Client: The target is a DUF4397 domain-containing protein: MQIKKLLPLLLMLFACGKEATIKPPPKAAYLMFYNGAPDFYNAKSMVLVNNQHAGQLAYNDNGRGLIGAYNSSLYQFTDTGDFRIAFSDSTIKAAKITEGIYHFADKKHYTIYLADSLGFYETMYTSDDVNPDPGMAKIRLLHLSPDAGAVSLLLDKSAVKGIQDLHFRGVTDYIPVSPDVKPAIRIMNGDNQLVRKSFPLEAGKCYTMILRGYNNTPDGDVNKTLNLSTIINF

The starting binder is a nanobody, numbered sequentially along its chain: EVQLVESGGRLVRTGGSLRLSCAASGSISRIDKMGWFRQAPGKEREVVALIDFDTDSTWHADFVKGRFTISRDNAKNTVYLQMNSLKPEDTAVYYCAARDSETYRTYWGQGTQVTVSS

Co-folded model of the target and the binder:
């Protein structure tokens, strides 16, 4: 008799000593959470699913499975239907800073995001593609930078069709691209390069790239500076 | 409860000017920030300008810097957005927002339409 570990626990629950194998129920949805709110840099957001604690998230990093570039899948399963998803500041326990009600369908994958504009918090979600193209990578861009303006994405020197004129809290469709172990990934505002990064793009993977932080931070805090991160959806 | 009432949105020509105002009322003693956001058709809402009530610091998004200015009436929880050199891409519903300093709850106004014609 074996009890499966909860697969998405590393980022949110980081539980030690798992002796359980947990099989998802026949009808389930799959959720990932991401803290894209740069003004939460020095705090941890509690995530509440129907008012029950589901984990804590620091801004963008630290090995809880929400690291920027090369993270493994951190979906956890839940029941289908309508759910209240809330974020709260762990230092002011039970105070909700934002919430939303989302519908989760059977066998679908979703990521729920915390975002902010200079301390004004909002939540959003995406339906995620976990069905790879053999021989190709799939990428999309999510824009969580409140002040970067409209952006487009270049791989090396080629514009990615379908990732243009993207505004804050916008998300593109997934675009198939050739695999590349060291692409030059550039986020552009017109002819101006805002961010340049490199992440491996592997065949058979689905990526959400996240533009986050401030192009011009009001307090000069370098930890909130504009940057690009990547989640692996598959 | 906090209530926000925006006013001043209207049709203006490219190159024109417009001033928006937002008055906060109700349980306003804990409001520590106010600001302006906008939502163009088919786009997500984006921050335009903010003012911090504790420090009087202001912040403006790069796409409006030099053209828009947030200010406040020091005696009131009222903020203004002076909009100069308007462009068609400034067409949007403009929302006022206020933040509770203790809970970080955000209150939103109903929005005021700004339309910039060619």

Consultant: All structures and outcomes here are computed predictions, not laboratory measurements.

Client: Is the binder's Lys33 to Ala variant expected to bind less well than the starting design?

Consultant: Yes, far weaker binding is expected. Lys33, in CDR1, rests against the target's Phe120, and with alanine there is no reliable bound pose. A methyl group is probably too small to replace lysine's hydrocarbon stem against that ring. The starting design remains the running best.

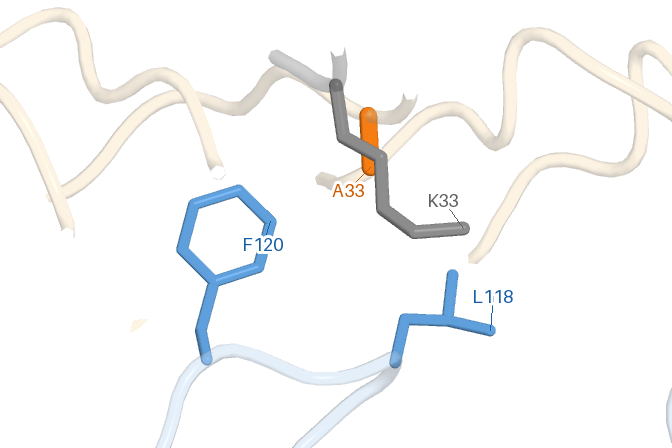
Lys33 to Ala, with the old side chain in gray, the new one in orange, and target residues Leu118 and Phe120 in blue. In every panel, a dashed line is a polar contact in that particular model; the text follows the consensus of the predictions, so the two can differ.

Client: Does Gly35 to Phe make the binder stickier in the predictions?

Consultant: No, it is predicted to be much less sticky. Gly35, also in CDR1, only grazes the target's Phe120, and the variant finds no convincing placement. Glycine has no side chain, so an added ring may take up room that the target needs.

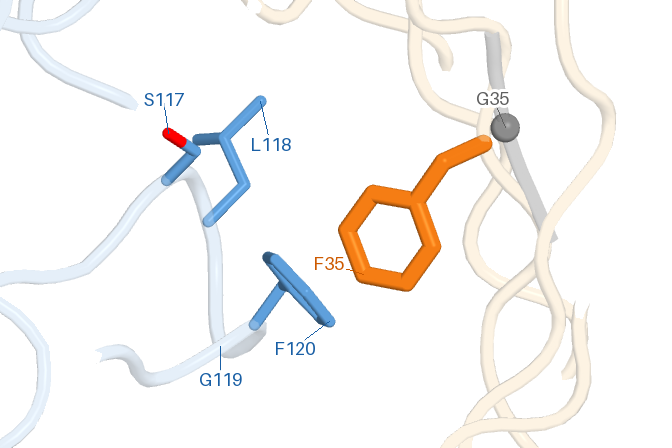
Gly35 to Phe, with target residues Ser117, Leu118, Gly119 and Phe120.

Client: How would Tyr104 to Arg change the modelled engagement with the target?

Consultant: It greatly strengthens predicted engagement, and this variant becomes the running best. Tyr104, in CDR3, lies against the target's Ile97 and Tyr121. Arginine keeps both contacts and also meets Phe40, forms a salt bridge with Asp89, and hydrogen bonds to Tyr121 and the backbone of Asp39.

Nearby, the binder's Thr106 gains a hydrogen bond to the target's Tyr121 backbone, and the binder's Trp108 settles against the target's Glu122. A flexible side chain may fit this site better than a rigid ring, though the gain cannot be assigned to any single contact.

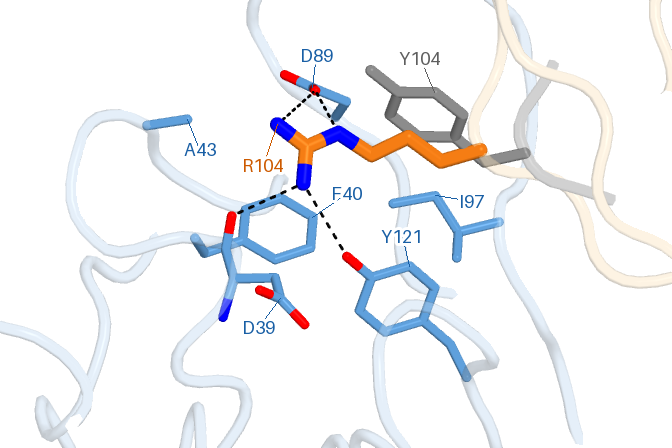
Tyr104 to Arg, with target residues Asp39, Phe40, Asp89, Ile97 and Tyr121.

Client: Can you tell me whether Arg99 to Leu improves or worsens predicted binding?

Consultant: It worsens predicted binding, so arginine stays. Arg99, in CDR3, leans on the target's Phe120. Leucine touches both Phe120 and Gly119, but other contacts disappear: the binder's Lys33 and Thr106 lose their hydrogen bonds to the target backbone at Leu118 and Tyr121, and its Thr103 leaves the target's Ala95. Arginine may therefore help hold its neighbours in place.

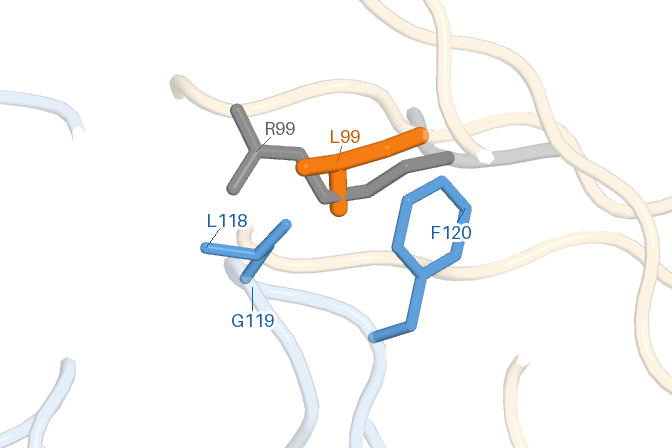
Arg99 to Leu, with target residues Leu118, Gly119 and Phe120.

Client: Could Arg104 to Glu boost the computed affinity?

Consultant: No, it is predicted to reduce binding sharply. Arginine's network of contacts gives way to a complex with no dependable pose. Glutamate would bring a negative charge close to the target's Asp89 and Asp39, making repulsion a plausible cause.

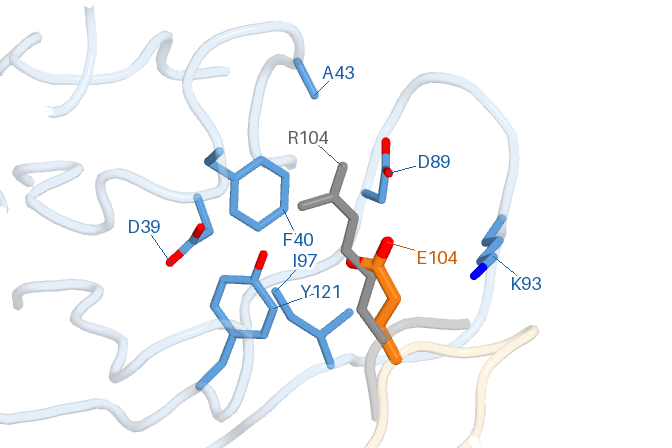
Arg104 to Glu, with target residues Asp39, Phe40, Asp89, Lys93, Ile97 and Tyr121.

Client: In your view, is Arg99 to Glu expected to make the binder stick better?

Consultant: No, predicted binding is far worse. Where arginine sits against the target's Phe120, glutamate yields no trustworthy arrangement. Its shorter, negatively charged side chain is probably a poor partner for that aromatic ring.

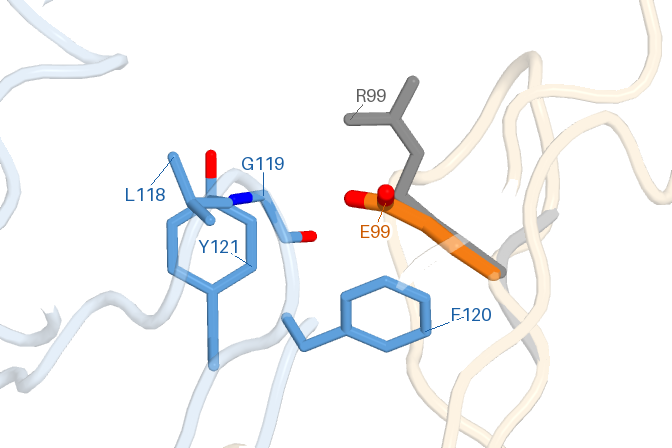
Arg99 to Glu, overlaid on the earlier design's pose, with target residues Leu118, Gly119, Phe120 and Tyr121.

Client: Is the Arg99 to Lys variant predicted to bind less well than the running best?

Consultant: Yes, much weaker binding is predicted. Lysine preserves the positive charge, yet the binder can no longer be placed with confidence. Charge alone thus seems insufficient. Arginine's flat guanidinium group may lie against the target's Phe120 in a way that lysine's amine cannot.

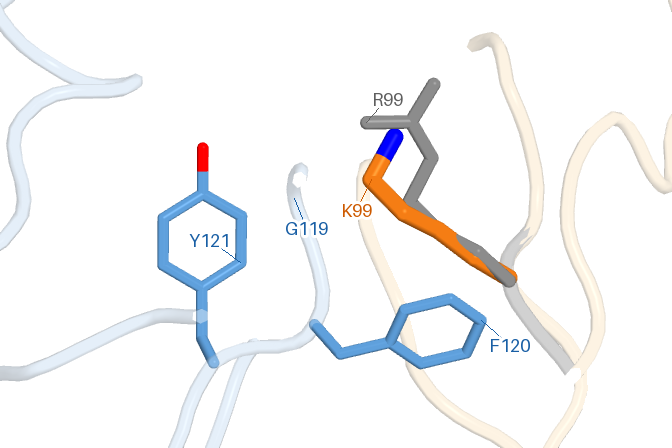
Arg99 to Lys, with target residues Gly119, Phe120 and Tyr121.

Client: Does Asp52 to Tyr make the modelled binder stickier?

Consultant: Yes, it is predicted to be stickier, and Tyr52 joins Arg104 in the running best. Asp52, in CDR2, has no consistent contact with the target, while tyrosine just brushes the target's Leu118 and Pro218. Such light contact hardly explains the gain. Removing a charge beside these nonpolar residues may contribute.

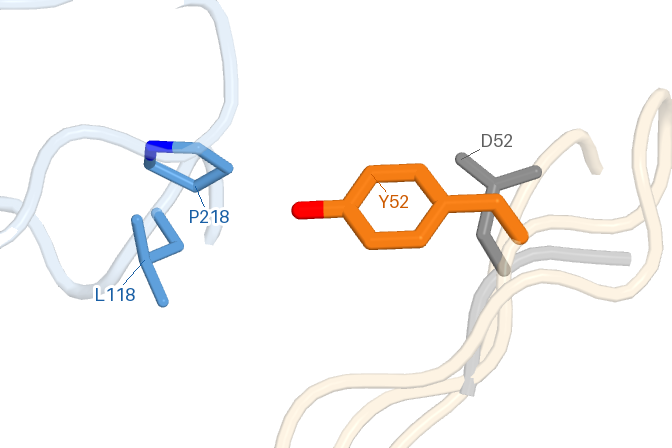
Asp52 to Tyr, with target residues Leu118 and Pro218.

Client: How would Thr106 to Arg change predicted engagement?

Consultant: It weakens predicted engagement severely. Thr106, in CDR3, touches the target's Phe120 and hydrogen bonds to the backbone of Tyr121, whereas the variant has no well-defined pose. Threonine's compact, polar side chain seems suited to lying close to this target strand, where a long arginine may not fit.

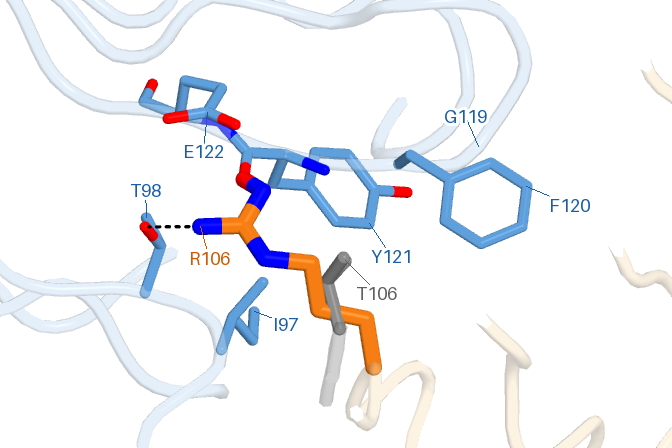
Thr106 to Arg, with target residues Ile97, Phe120, Tyr121 and Glu122.

Client: Does Arg99 to Tyr improve or worsen computed binding?

Consultant: It worsens computed binding by a wide margin. An aromatic ring might seem a natural replacement for arginine against the target's Phe120, but no credible complex emerges. Tyrosine may be too rigid for the space. Like leucine, glutamate and lysine, it falls short of arginine here.

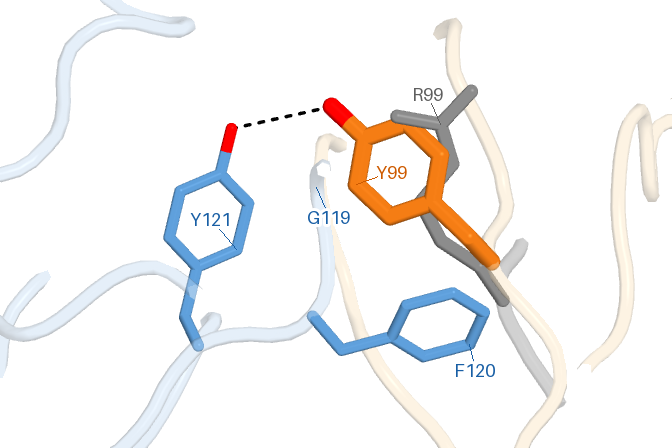
Arg99 to Tyr, with target residues Gly119, Phe120 and Tyr121.

Client: Could Arg104 to Leu boost the predicted affinity?

Consultant: No, binding is expected to stay about level, and the running best keeps arginine. Leucine touches only the target's Asp89, giving up the salt bridge, the hydrogen bonds and the contacts with Phe40, Ile97 and Tyr121. The contacts do not explain why this costs so little. It suggests that the salt bridge is dispensable, and that part of the earlier gain comes from removing tyrosine.

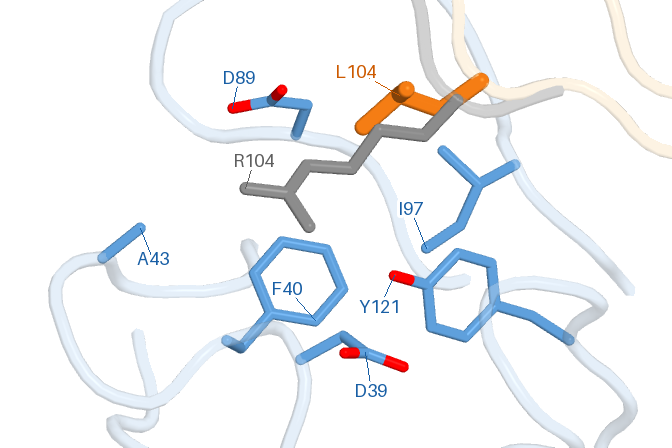
Arg104 to Leu, with target residues Asp39, Phe40, Asp89, Ile97 and Tyr121.

Client: What is your view of Lys33 to Ile: is the binder predicted to stick better?

Consultant: No, predicted binding stays roughly where it is, so lysine is retained. In the running best, Lys33 lies along the target's Gly119 and Phe120 and hydrogen bonds to the Leu118 backbone. Isoleucine keeps only the Phe120 contact. Set beside the alanine variant, this implies that hydrocarbon bulk against the ring matters more than the charge or the hydrogen bond.

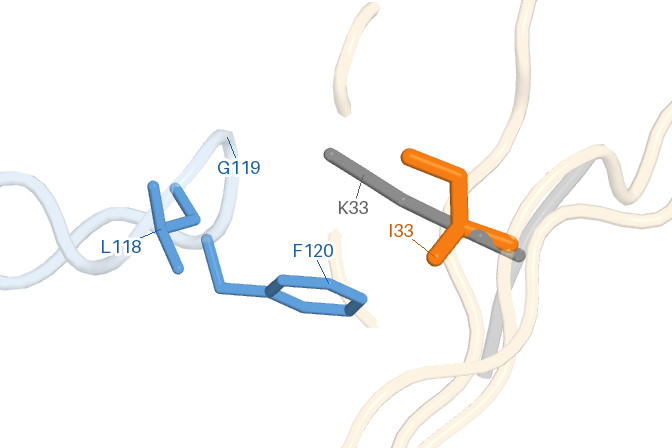
Lys33 to Ile, with target residues Leu118, Gly119 and Phe120.

Client: Is the Leu50 to Val variant expected to bind less well than the running best?

Consultant: No, better binding is expected, and the mutation is carried forward. At this CDR2 position, both side chains sit against the target's Leu118 and Phe120. Elsewhere, the binder's Arg104 loses its close packing with the target's Asp89 but keeps the salt bridge. These contacts leave the gain unexplained, although the smaller valine may fit the nonpolar patch more comfortably.

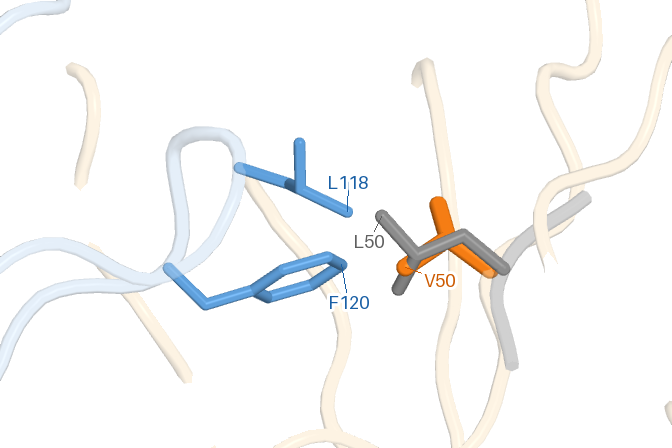
Leu50 to Val, with target residues Leu118 and Phe120.

Client: Does Gly35 to Trp make the binder stickier, as modelled?

Consultant: No, it is predicted to be far less sticky. Glycine only skims the target's Phe120, while tryptophan presses against Leu118, Gly119 and Phe120 and hydrogen bonds to the backbones of Ser117 and Leu118. However, the binder shifts. Its Trp59 gains contacts with the target's Asp147 and Asn216, but its Lys33, Val50 and Arg99 all lose Phe120. As with phenylalanine, the likely trouble is that a large ring displaces Phe120 from its seat.

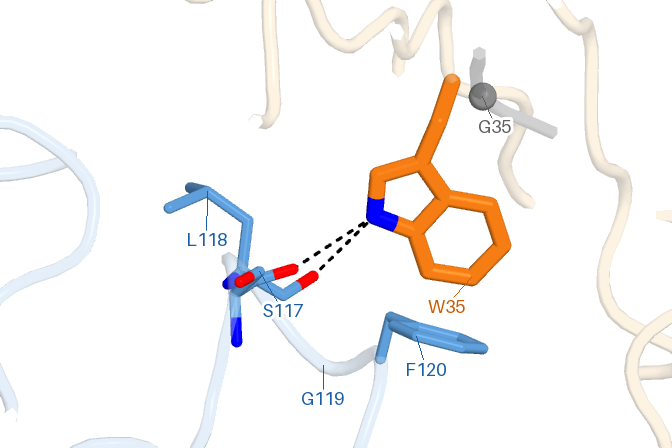
Gly35 to Trp, with target residues Ser117, Leu118, Gly119 and Phe120.

Client: Which design is the best overall?

Consultant: It is the variant combining Tyr104 to Arg, Asp52 to Tyr and Leu50 to Val. It is predicted to bind far better than the starting design, and its interface is modelled with confidence.

Its sequence is: EVQLVESGGRLVRTGGSLRLSCAASGSISRIDKMGWFRQAPGKEREVVAVIYFDTDSTWHADFVKGRFTISRDNAKNTVYLQMNSLKPEDTAVYYCAARDSETRRTYWGQGTQVTVSS

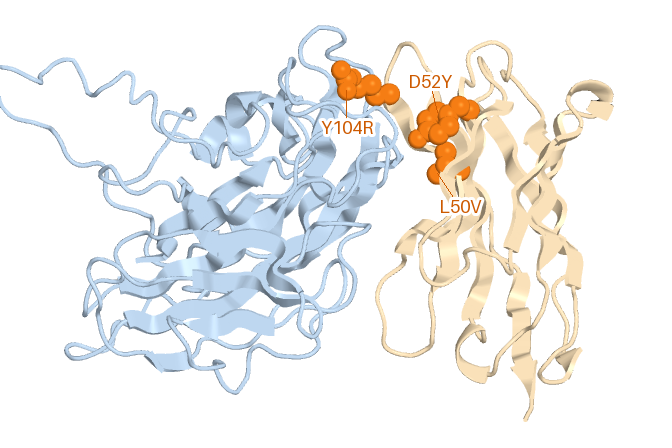
The whole final complex, with the target in pale blue, the binder in pale orange, and side chains that differ from the start as orange spheres.

Client: What does this target want from a binder?

Consultant: The predictions favor a snug seat for the target's Phe120, formed by the binder's Lys33, Phe37, Val50, Ala97, Arg99 and Thr106. They favor hydrocarbon bulk at position 33, from lysine or isoleucine, along with valine over leucine at 50, arginine at 99 and threonine at 106. Glycine at 35 appears to leave the necessary room, and tyrosine is preferred to aspartate at 52.

Near the target's Asp89, Ile97 and Tyr121, the predictions favor arginine over tyrosine at binder position 104, with leucine doing about as well as arginine. The binder's framework adds modelled salt bridges, from Glu44 to the target's Arg169 and from Arg45 to the target's Glu122, though no variant tests them.

The predictions argue against alanine at 33, large rings at 35, replacing Arg99 even with lysine, glutamate at 104 and arginine at 106. Extra contacts do not appear to compensate for disturbing the fit around the target's Phe120.